Target, an RxLR effector protein (possibly a single domain of it): MAKKTPMQRVKEEYGSKEALAEKVLGVLDRPEDEEAVAAFENNVKTMSNRKLLRLWDAHQLMTSKFGTKAKLVDAITNARFKGGNEDYARKLGTFTLPRLLDVARQHNLIKISELPRL

Starting design, a 67-residue minibinder: MTRAEMTELDNEMDDLADENGLSDRDRRRFLRGVRAIQRKYAGLSKASVRQILLDFLASFVAAVRSQ

Co-folded model of the target and the binder:
């Protein structure tokens, strides 16, 4: 049996690309600059099904395994530096969630099989 | 064409590849061609480049299905 395409998965699991885009908009870090907000929203709404799924699946994994982005950052930081490291934690805070989860995988905090597919 | 417009076309072509049933391997090959076309015709409007990309998609899909 062939695996589901991104389009099939979006339709079956979220109803529409637009519905998934709204969910992704709700969980991404928004720009503080008001002039950048419209471009940010347009960029998310014009993403491919594959990109939207990658971002949403990463959010779901983060929530399931760690609870919050802050807790994920803390887990990675403590795996790398006993007692923490404020500089490293701040750097991790600038990463996209898929990148952050890959760093978590490198530190054996999650399995490679748990990472969102393309 | 602007960088934002190039990204929008790339995303649209990715979705069209899925709609046409391209495998992951063929999708990646197709998208590499999309980026080459965008570079070759960078001076044209989004609409003109989009038409070239749609023609490329049709030819690419036809070639894959004839194998």
């Amino acid at each position: 049996m062939a695996k589901k395409t991104p389009m099939q998965r979006v339709k079956e699991e979220y109803g529409s690309k637009e519905a998934l885009a709204e969910k992704v908009l709700g969980v991404l870090d928004r720009p503080e600059d008001e002039e950048a907000v419209a471009a940010f929203e347009n960029n998310v709404k014009t993403m491919s099904n594959r990109k939207l799924l990658r971002l949403w699946d990463a959010h779901q994994l983060m929530t399931s395994k760690f609870g919050t982005k802050a807790k994920l950052v803390d887990a990675i930081t403590n795996a790398r530096f006993k007692g923490g490291n404020e500089d490293y934690a701040r750097k991790l805070g600038t990463f996209t969630l898929p990148r952050l989860l890959d760093v978590a995988r490198q530190h054996n905090l999650i399995k490679i099989s748990e990472l969102p597919r393309l | 064409m602007t960088r934002a417009e190039m990204t929008e076309l790339d995303n649209e072509m990715d979705d069209l590849a899925d709609e046409n049933g391209l495998s992951d391997r063929d999708r990646r090959r197709f998208l590499r061609g999309v980026r080459a076309i965008q570079r070759k015709y960078a001076g044209l409007s989004k609409a003109s480049v989009r038409q070239i990309l749609l023609d490329f998609l049709a030819s690419f899909v036809a070639a894959v299905r004839s194998q």

The site comprised target residues P6, M7, K17, N42, T46, N49, R50 and K51 in helices, and T5, M47 and S48 in loops. Binding was never measured, and all structures and effects below were computed. The starting design could not be placed reliably on the target. Each mutant was made from, and compared with, the best design up to that point, called the working design.

## Mutant 1: position 14

D14→E, in binder helix 1, was predicted to improve binding. The complex now took a defined pose, with E14 hydrogen-bonding to target S48 and lying against S48 and R50. Glutamate has the same charge as aspartate and an extra methylene, so the added reach probably made these contacts possible. This became the working design.

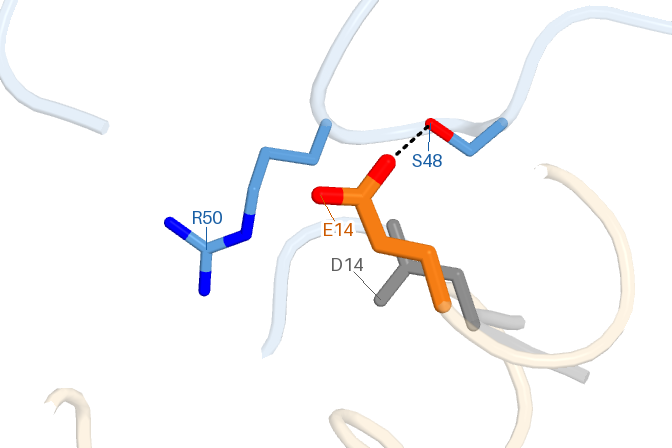
D14→E beside target S48 and R50, with the old side chain in gray, the new one in orange and target residues in blue. Here and below, any dashes link polar atoms that lie close in one sampled model; the text goes by what most predictions agree on, which may be fewer bonds.

## Mutant 2: position 18

Predicted binding was much weaker with D18→S. In helix 1, D18 had rested on target P6 and formed a salt bridge with target R50. Serine is shorter and uncharged, and the mutant had no dependable pose, suggesting that the ion pair helped anchor the binder.

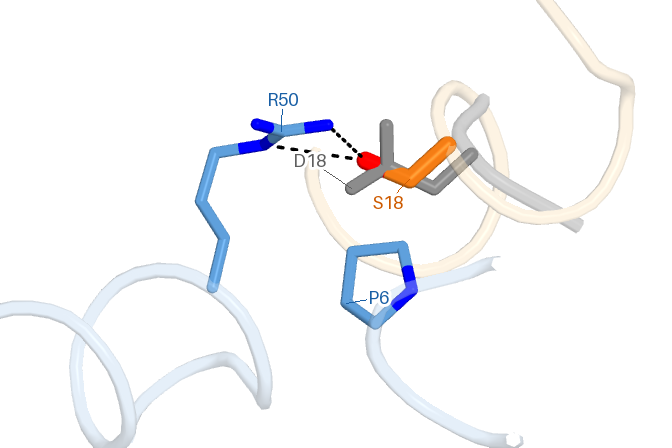
D18→S with target P6 and R50.

## Mutant 3: position 14

E14→P was predicted to be strongly deleterious. E14 had touched target R50 and hydrogen-bonded to S48, but with proline the binder's placement became uncertain. Proline cannot make that side-chain bond and tends to distort helices, and either could have contributed.

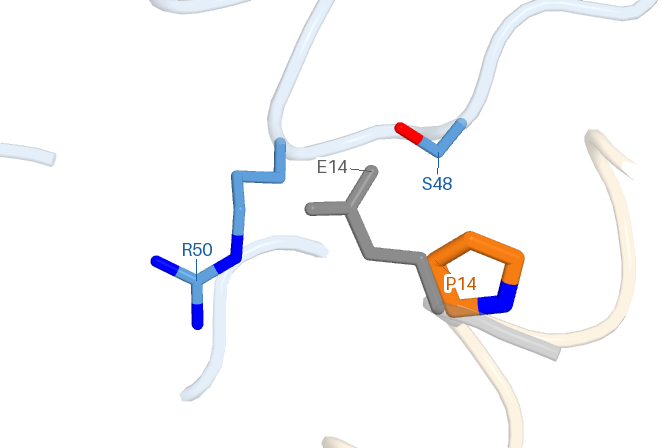
E14→P near target S48 and R50.

## Mutant 4: position 11

N11→G, in helix 1, was predicted to be neutral. N11 had hydrogen-bonded to the backbone of target T46 and packed against T46, M47 and S48, whereas glycine only grazed them. Binder D15 gained a contact with target M7, which may have offset the loss. The working design kept N11.

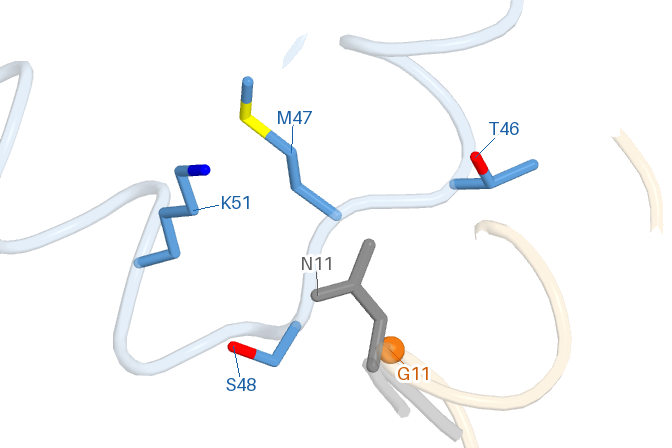
N11→G with target T46, M47, S48 and K51.

## Mutant 5: position 59

S59→R was predicted to be beneficial. Neither serine nor arginine at this helix 3 position made lasting contact with the target, so the contacts did not explain the gain. Arginine favors helices more than serine does and may have steadied the binder's fold. The swap joined E14 in the working design.

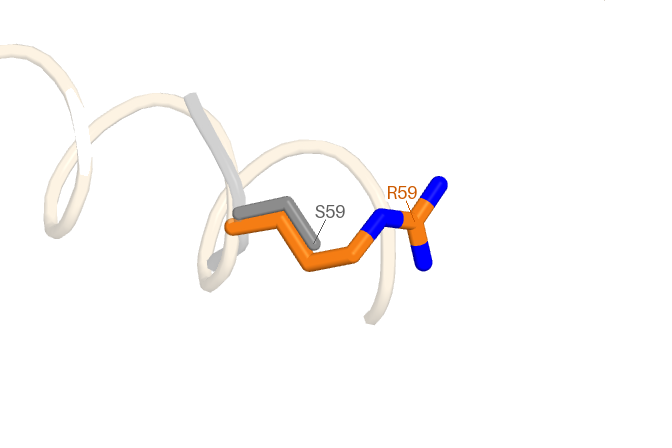
S59→R, with no target residue near enough to draw.

## Mutant 6: position 18

D18→V was predicted to impair binding severely. Where aspartate had met target P6 and R50, valine left the complex without a settled arrangement. A nonpolar side chain might suit the proline ring, but it offers no partner for the arginine's charge.

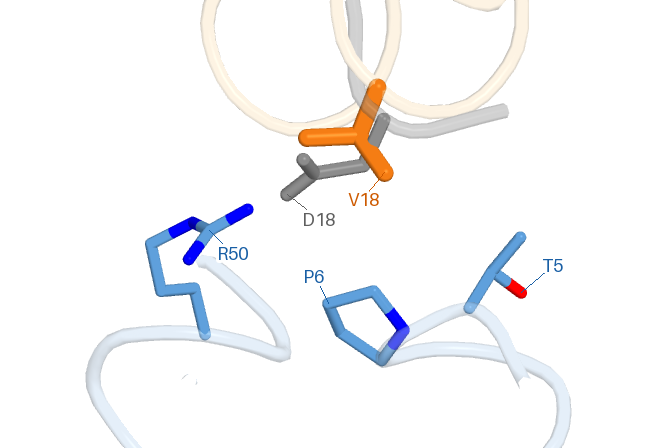
D18→V alongside target T5, P6 and R50.

## Mutant 7: position 19

With E19→R, in helix 1, predicted binding was far weaker. Both side chains lay against target M7, so that contact did not account for the drop. The charge reversal may have, since it put a positive group near a site already carrying K17, R50 and K51.

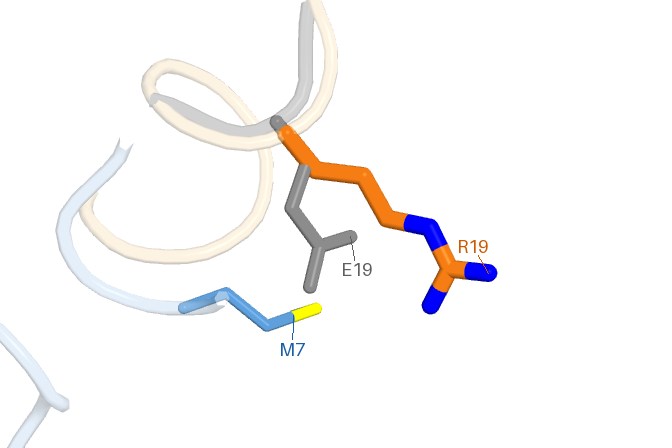
E19→R next to target M7.

## Mutant 8: position 11

N11→F was predicted to be deleterious. In the current working design, N11 hydrogen-bonded to target K51 as well as to the T46 backbone. Phenylalanine packed against T46, M47, S48 and K51 but made neither bond. Because glycine had been tolerated, the cost more likely came from setting a bulky, nonpolar ring against polar groups than from the missing bonds alone.

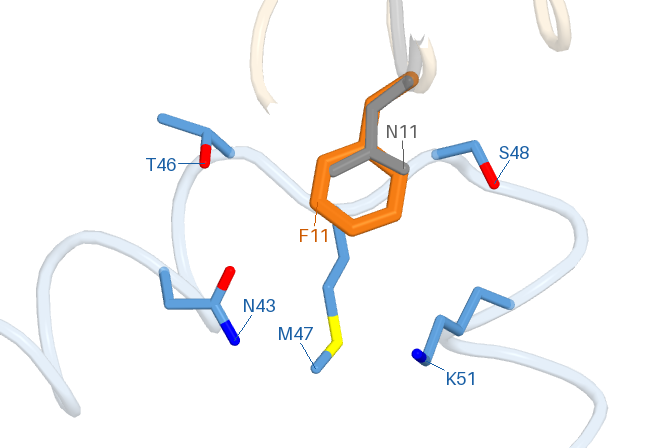
N11→F among target N43, T46, M47, S48 and K51.

## Mutant 9: position 15

D15→N was predicted to impair binding greatly. From helix 1, D15 had formed a salt bridge with target K17, hydrogen-bonded to the side chain and backbone of N49, and packed against S48 and N49. Asparagine has nearly the same shape without the charge, yet gave no reliable pose, which pointed to a need for the carboxylate.

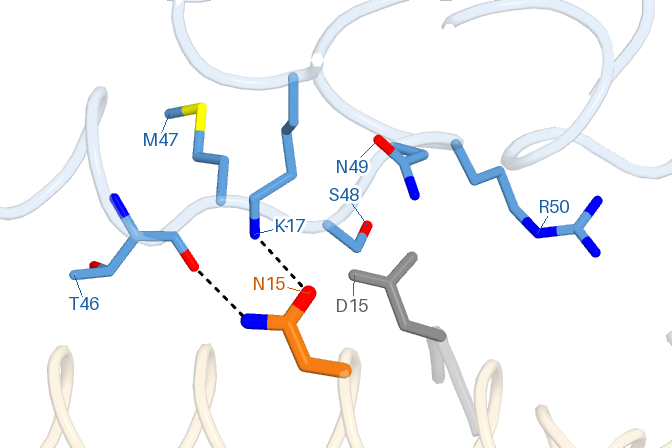
D15→N with target K17 and the stretch from T46 to R50.

## Mutant 10: position 15

Predicted binding fell sharply with D15→R, and the binder could no longer be positioned with any certainty. The swap replaced the partner of target K17 with a long side chain of like charge, which would also be poorly suited to aspartate's hydrogen bonds with N49.

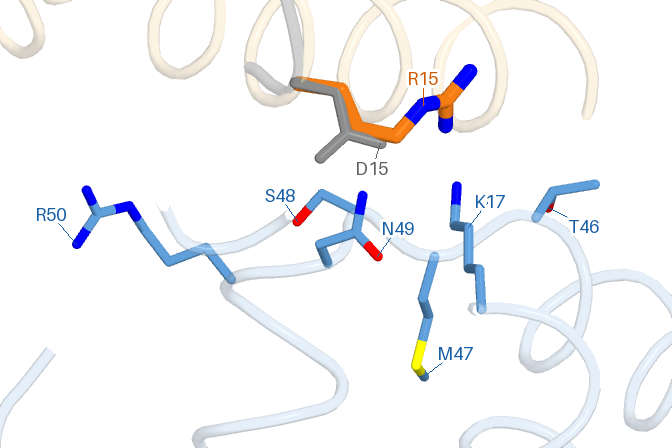
D15→R laid onto the earlier design's pose, with target K17 and T46 to R50.

## Mutant 11: position 51

Predicted binding was stronger with Q51→R. This binder position, in helix 3, had no persistent target contact before or after the swap. Any benefit was presumably indirect, and the interface did not reveal its cause. R51 was carried forward with E14 and R59.

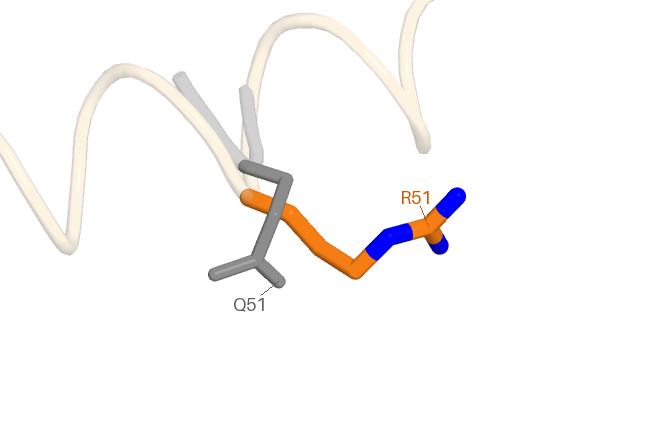
Q51→R, with no target residue within drawing range.

## Mutant 12: position 15

D15→T was predicted to be highly deleterious. No clear binding mode remained. Threonine's hydroxyl can form hydrogen bonds, but it apparently could not stand in for a carboxylate that engaged both K17 and N49 on the target.

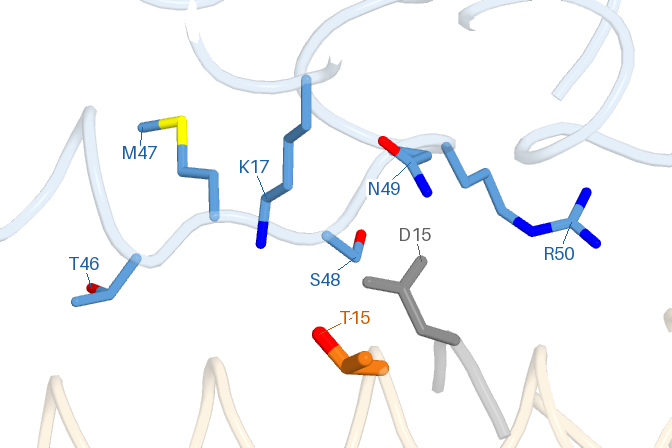
D15→T facing target K17 and T46 to R50.

## Mutant 13: position 18

For D18→I, predicted binding was much weaker and the pose was unresolved. Isoleucine offered target P6 more nonpolar surface than valine had, but it likewise removed the salt bridge to R50. Hydrophobic bulk seemed a poor substitute for charge here.

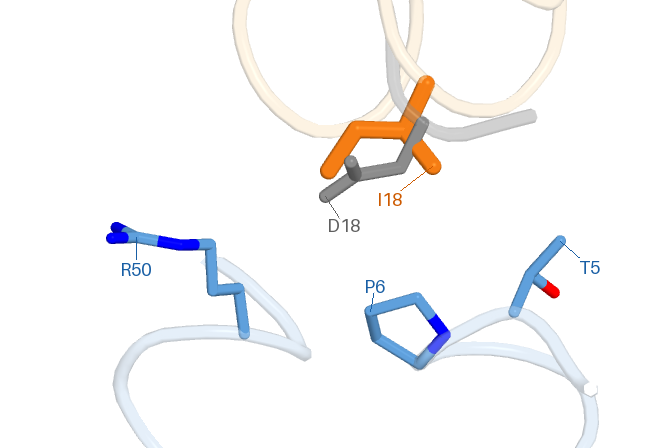
D18→I near target T5, P6 and R50.

## Mutant 14: position 15

D15→A was predicted to impair binding heavily. A methyl group can make neither the salt bridge to target K17 nor the hydrogen bonds to N49, and the binder lost its defined placement. Alanine is small and favors helices, so missing interactions were a likelier cause than crowding or a disturbed fold.

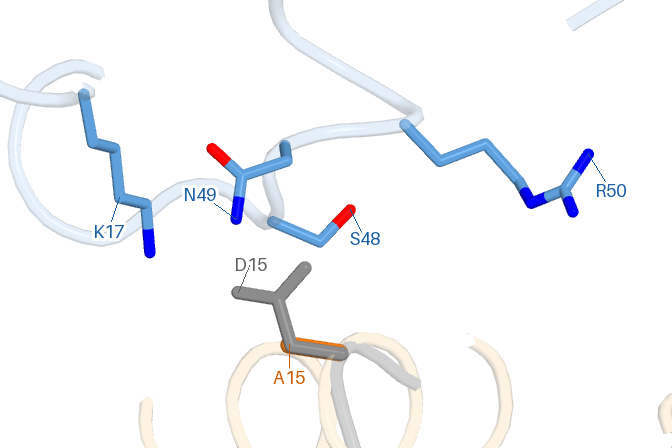
D15→A overlaid on the earlier design's pose, with target K17, S48, N49 and R50.

## Mutant 15: position 15

D15→E was predicted to be strongly deleterious. Glutamate kept the hydrogen bonds to target N49 and the packing on S48 and N49, and it also touched M7. However, the salt bridge to K17 was gone, and binder N11 lost contact with target S48. Negative charge alone was therefore not enough: the longer side chain probably put the carboxylate out of position for K17.

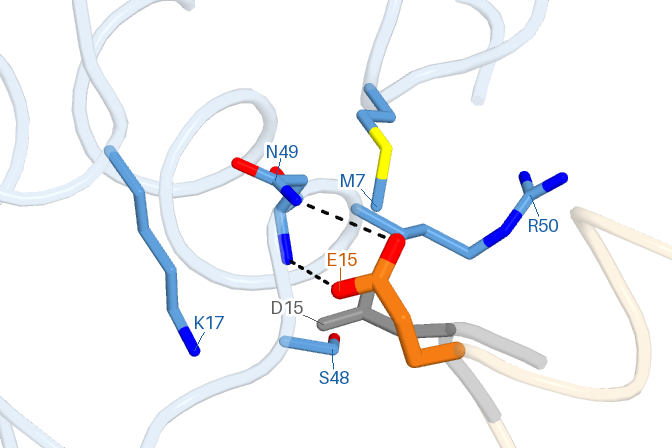
D15→E with target M7, K17, S48, N49 and R50.

## Mutant 16: position 27

R27→H, in helix 2, was predicted to impair binding. R27 had packed against target R50 despite their like charges, and histidine kept a contact while removing that close pairing of positive groups. The contacts left the decline unexplained, although arginines can stack favorably and R27 may have done so.

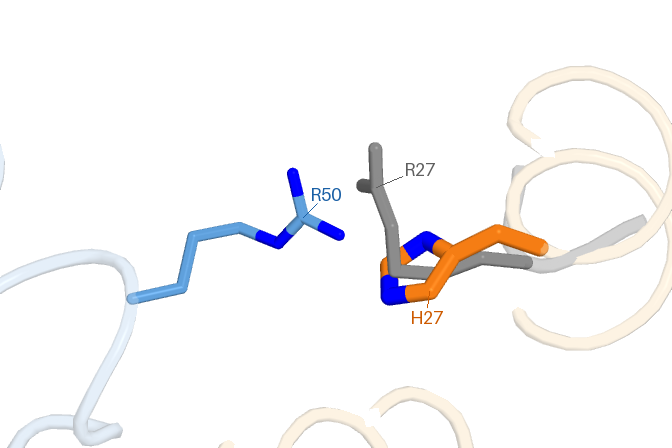
R27→H beside target R50.

## Mutant 17: position 15

D15→S gave far weaker predicted binding and no trustworthy pose. Serine is polar but short and neutral. As with threonine, a hydroxyl appeared unable to replace aspartate's bonds to target K17 and N49.

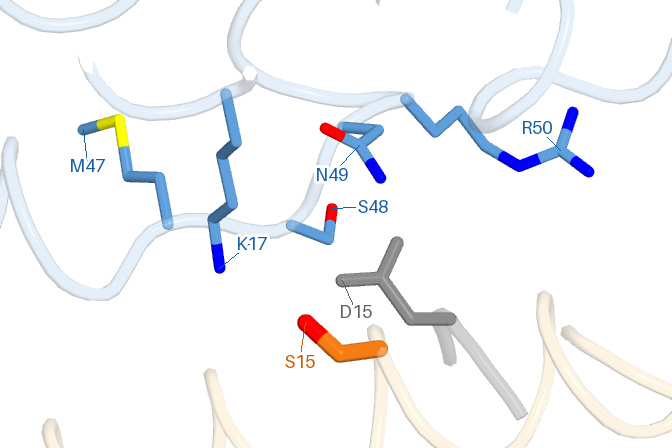
D15→S with target K17 and M47 to R50.

## Mutant 18: position 18

D18→N was predicted to be very deleterious, leaving the binder's position in doubt. Asparagine is about the right size to rest on target P6 but cannot form a salt bridge with R50. Together with serine, valine and isoleucine, it suggested that this position depended on negative charge.

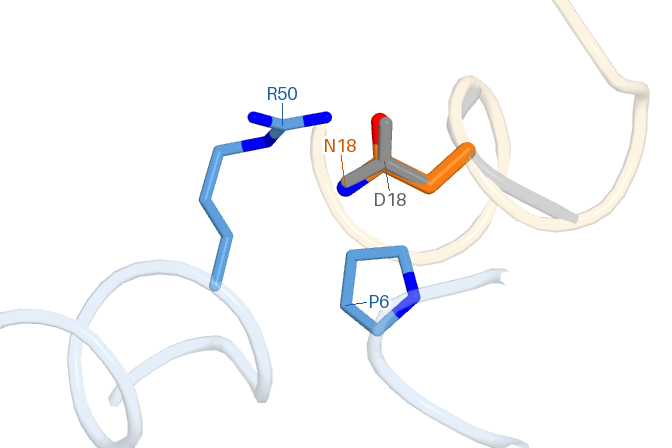
D18→N superimposed on the earlier design's pose, with target P6 and R50.

## Final design

The best design overall was mutant 11, carrying D14→E + Q51→R + S59→R: MTRAEMTELDNEMEDLADENGLSDRDRRRFLRGVRAIQRKYAGLSKASVRRILLDFLARFVAAVRSQ

Its predicted binding was much stronger than that of the starting design, and its interface was modelled with confidence.

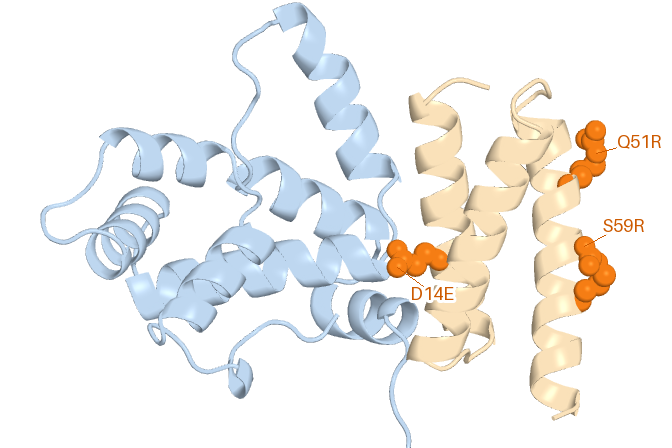
The final complex, with the target in pale blue, the binder in pale orange and the side chains that differ from the start as orange spheres.

## What the target wants

The predictions favored an acidic face on binder helix 1, set against the target's basic and polar site. Position 15 needed aspartate, which bridged to target K17 and hydrogen-bonded to N49; even glutamate was a poor replacement. Position 18 also favored aspartate, paired with target R50, although only uncharged alternatives were tried. At position 14, glutamate reached target S48 and R50 and was preferred to both aspartate and proline.

Around this core, binder position 11 accepted asparagine or glycine, position 19 favored glutamate over arginine beside target M7, and position 27 favored arginine over histidine against target R50. Binder E8 hydrogen-bonded to target N42 and touched T46, but was never varied. Arginines at binder positions 51 and 59 were predicted to help without steady target contact.

The predictions argued against removing the charge at binder position 15 or 18, lengthening the side chain at 15, placing arginine at 15 or 19, and introducing proline at 14 or a bulky aromatic ring at 11.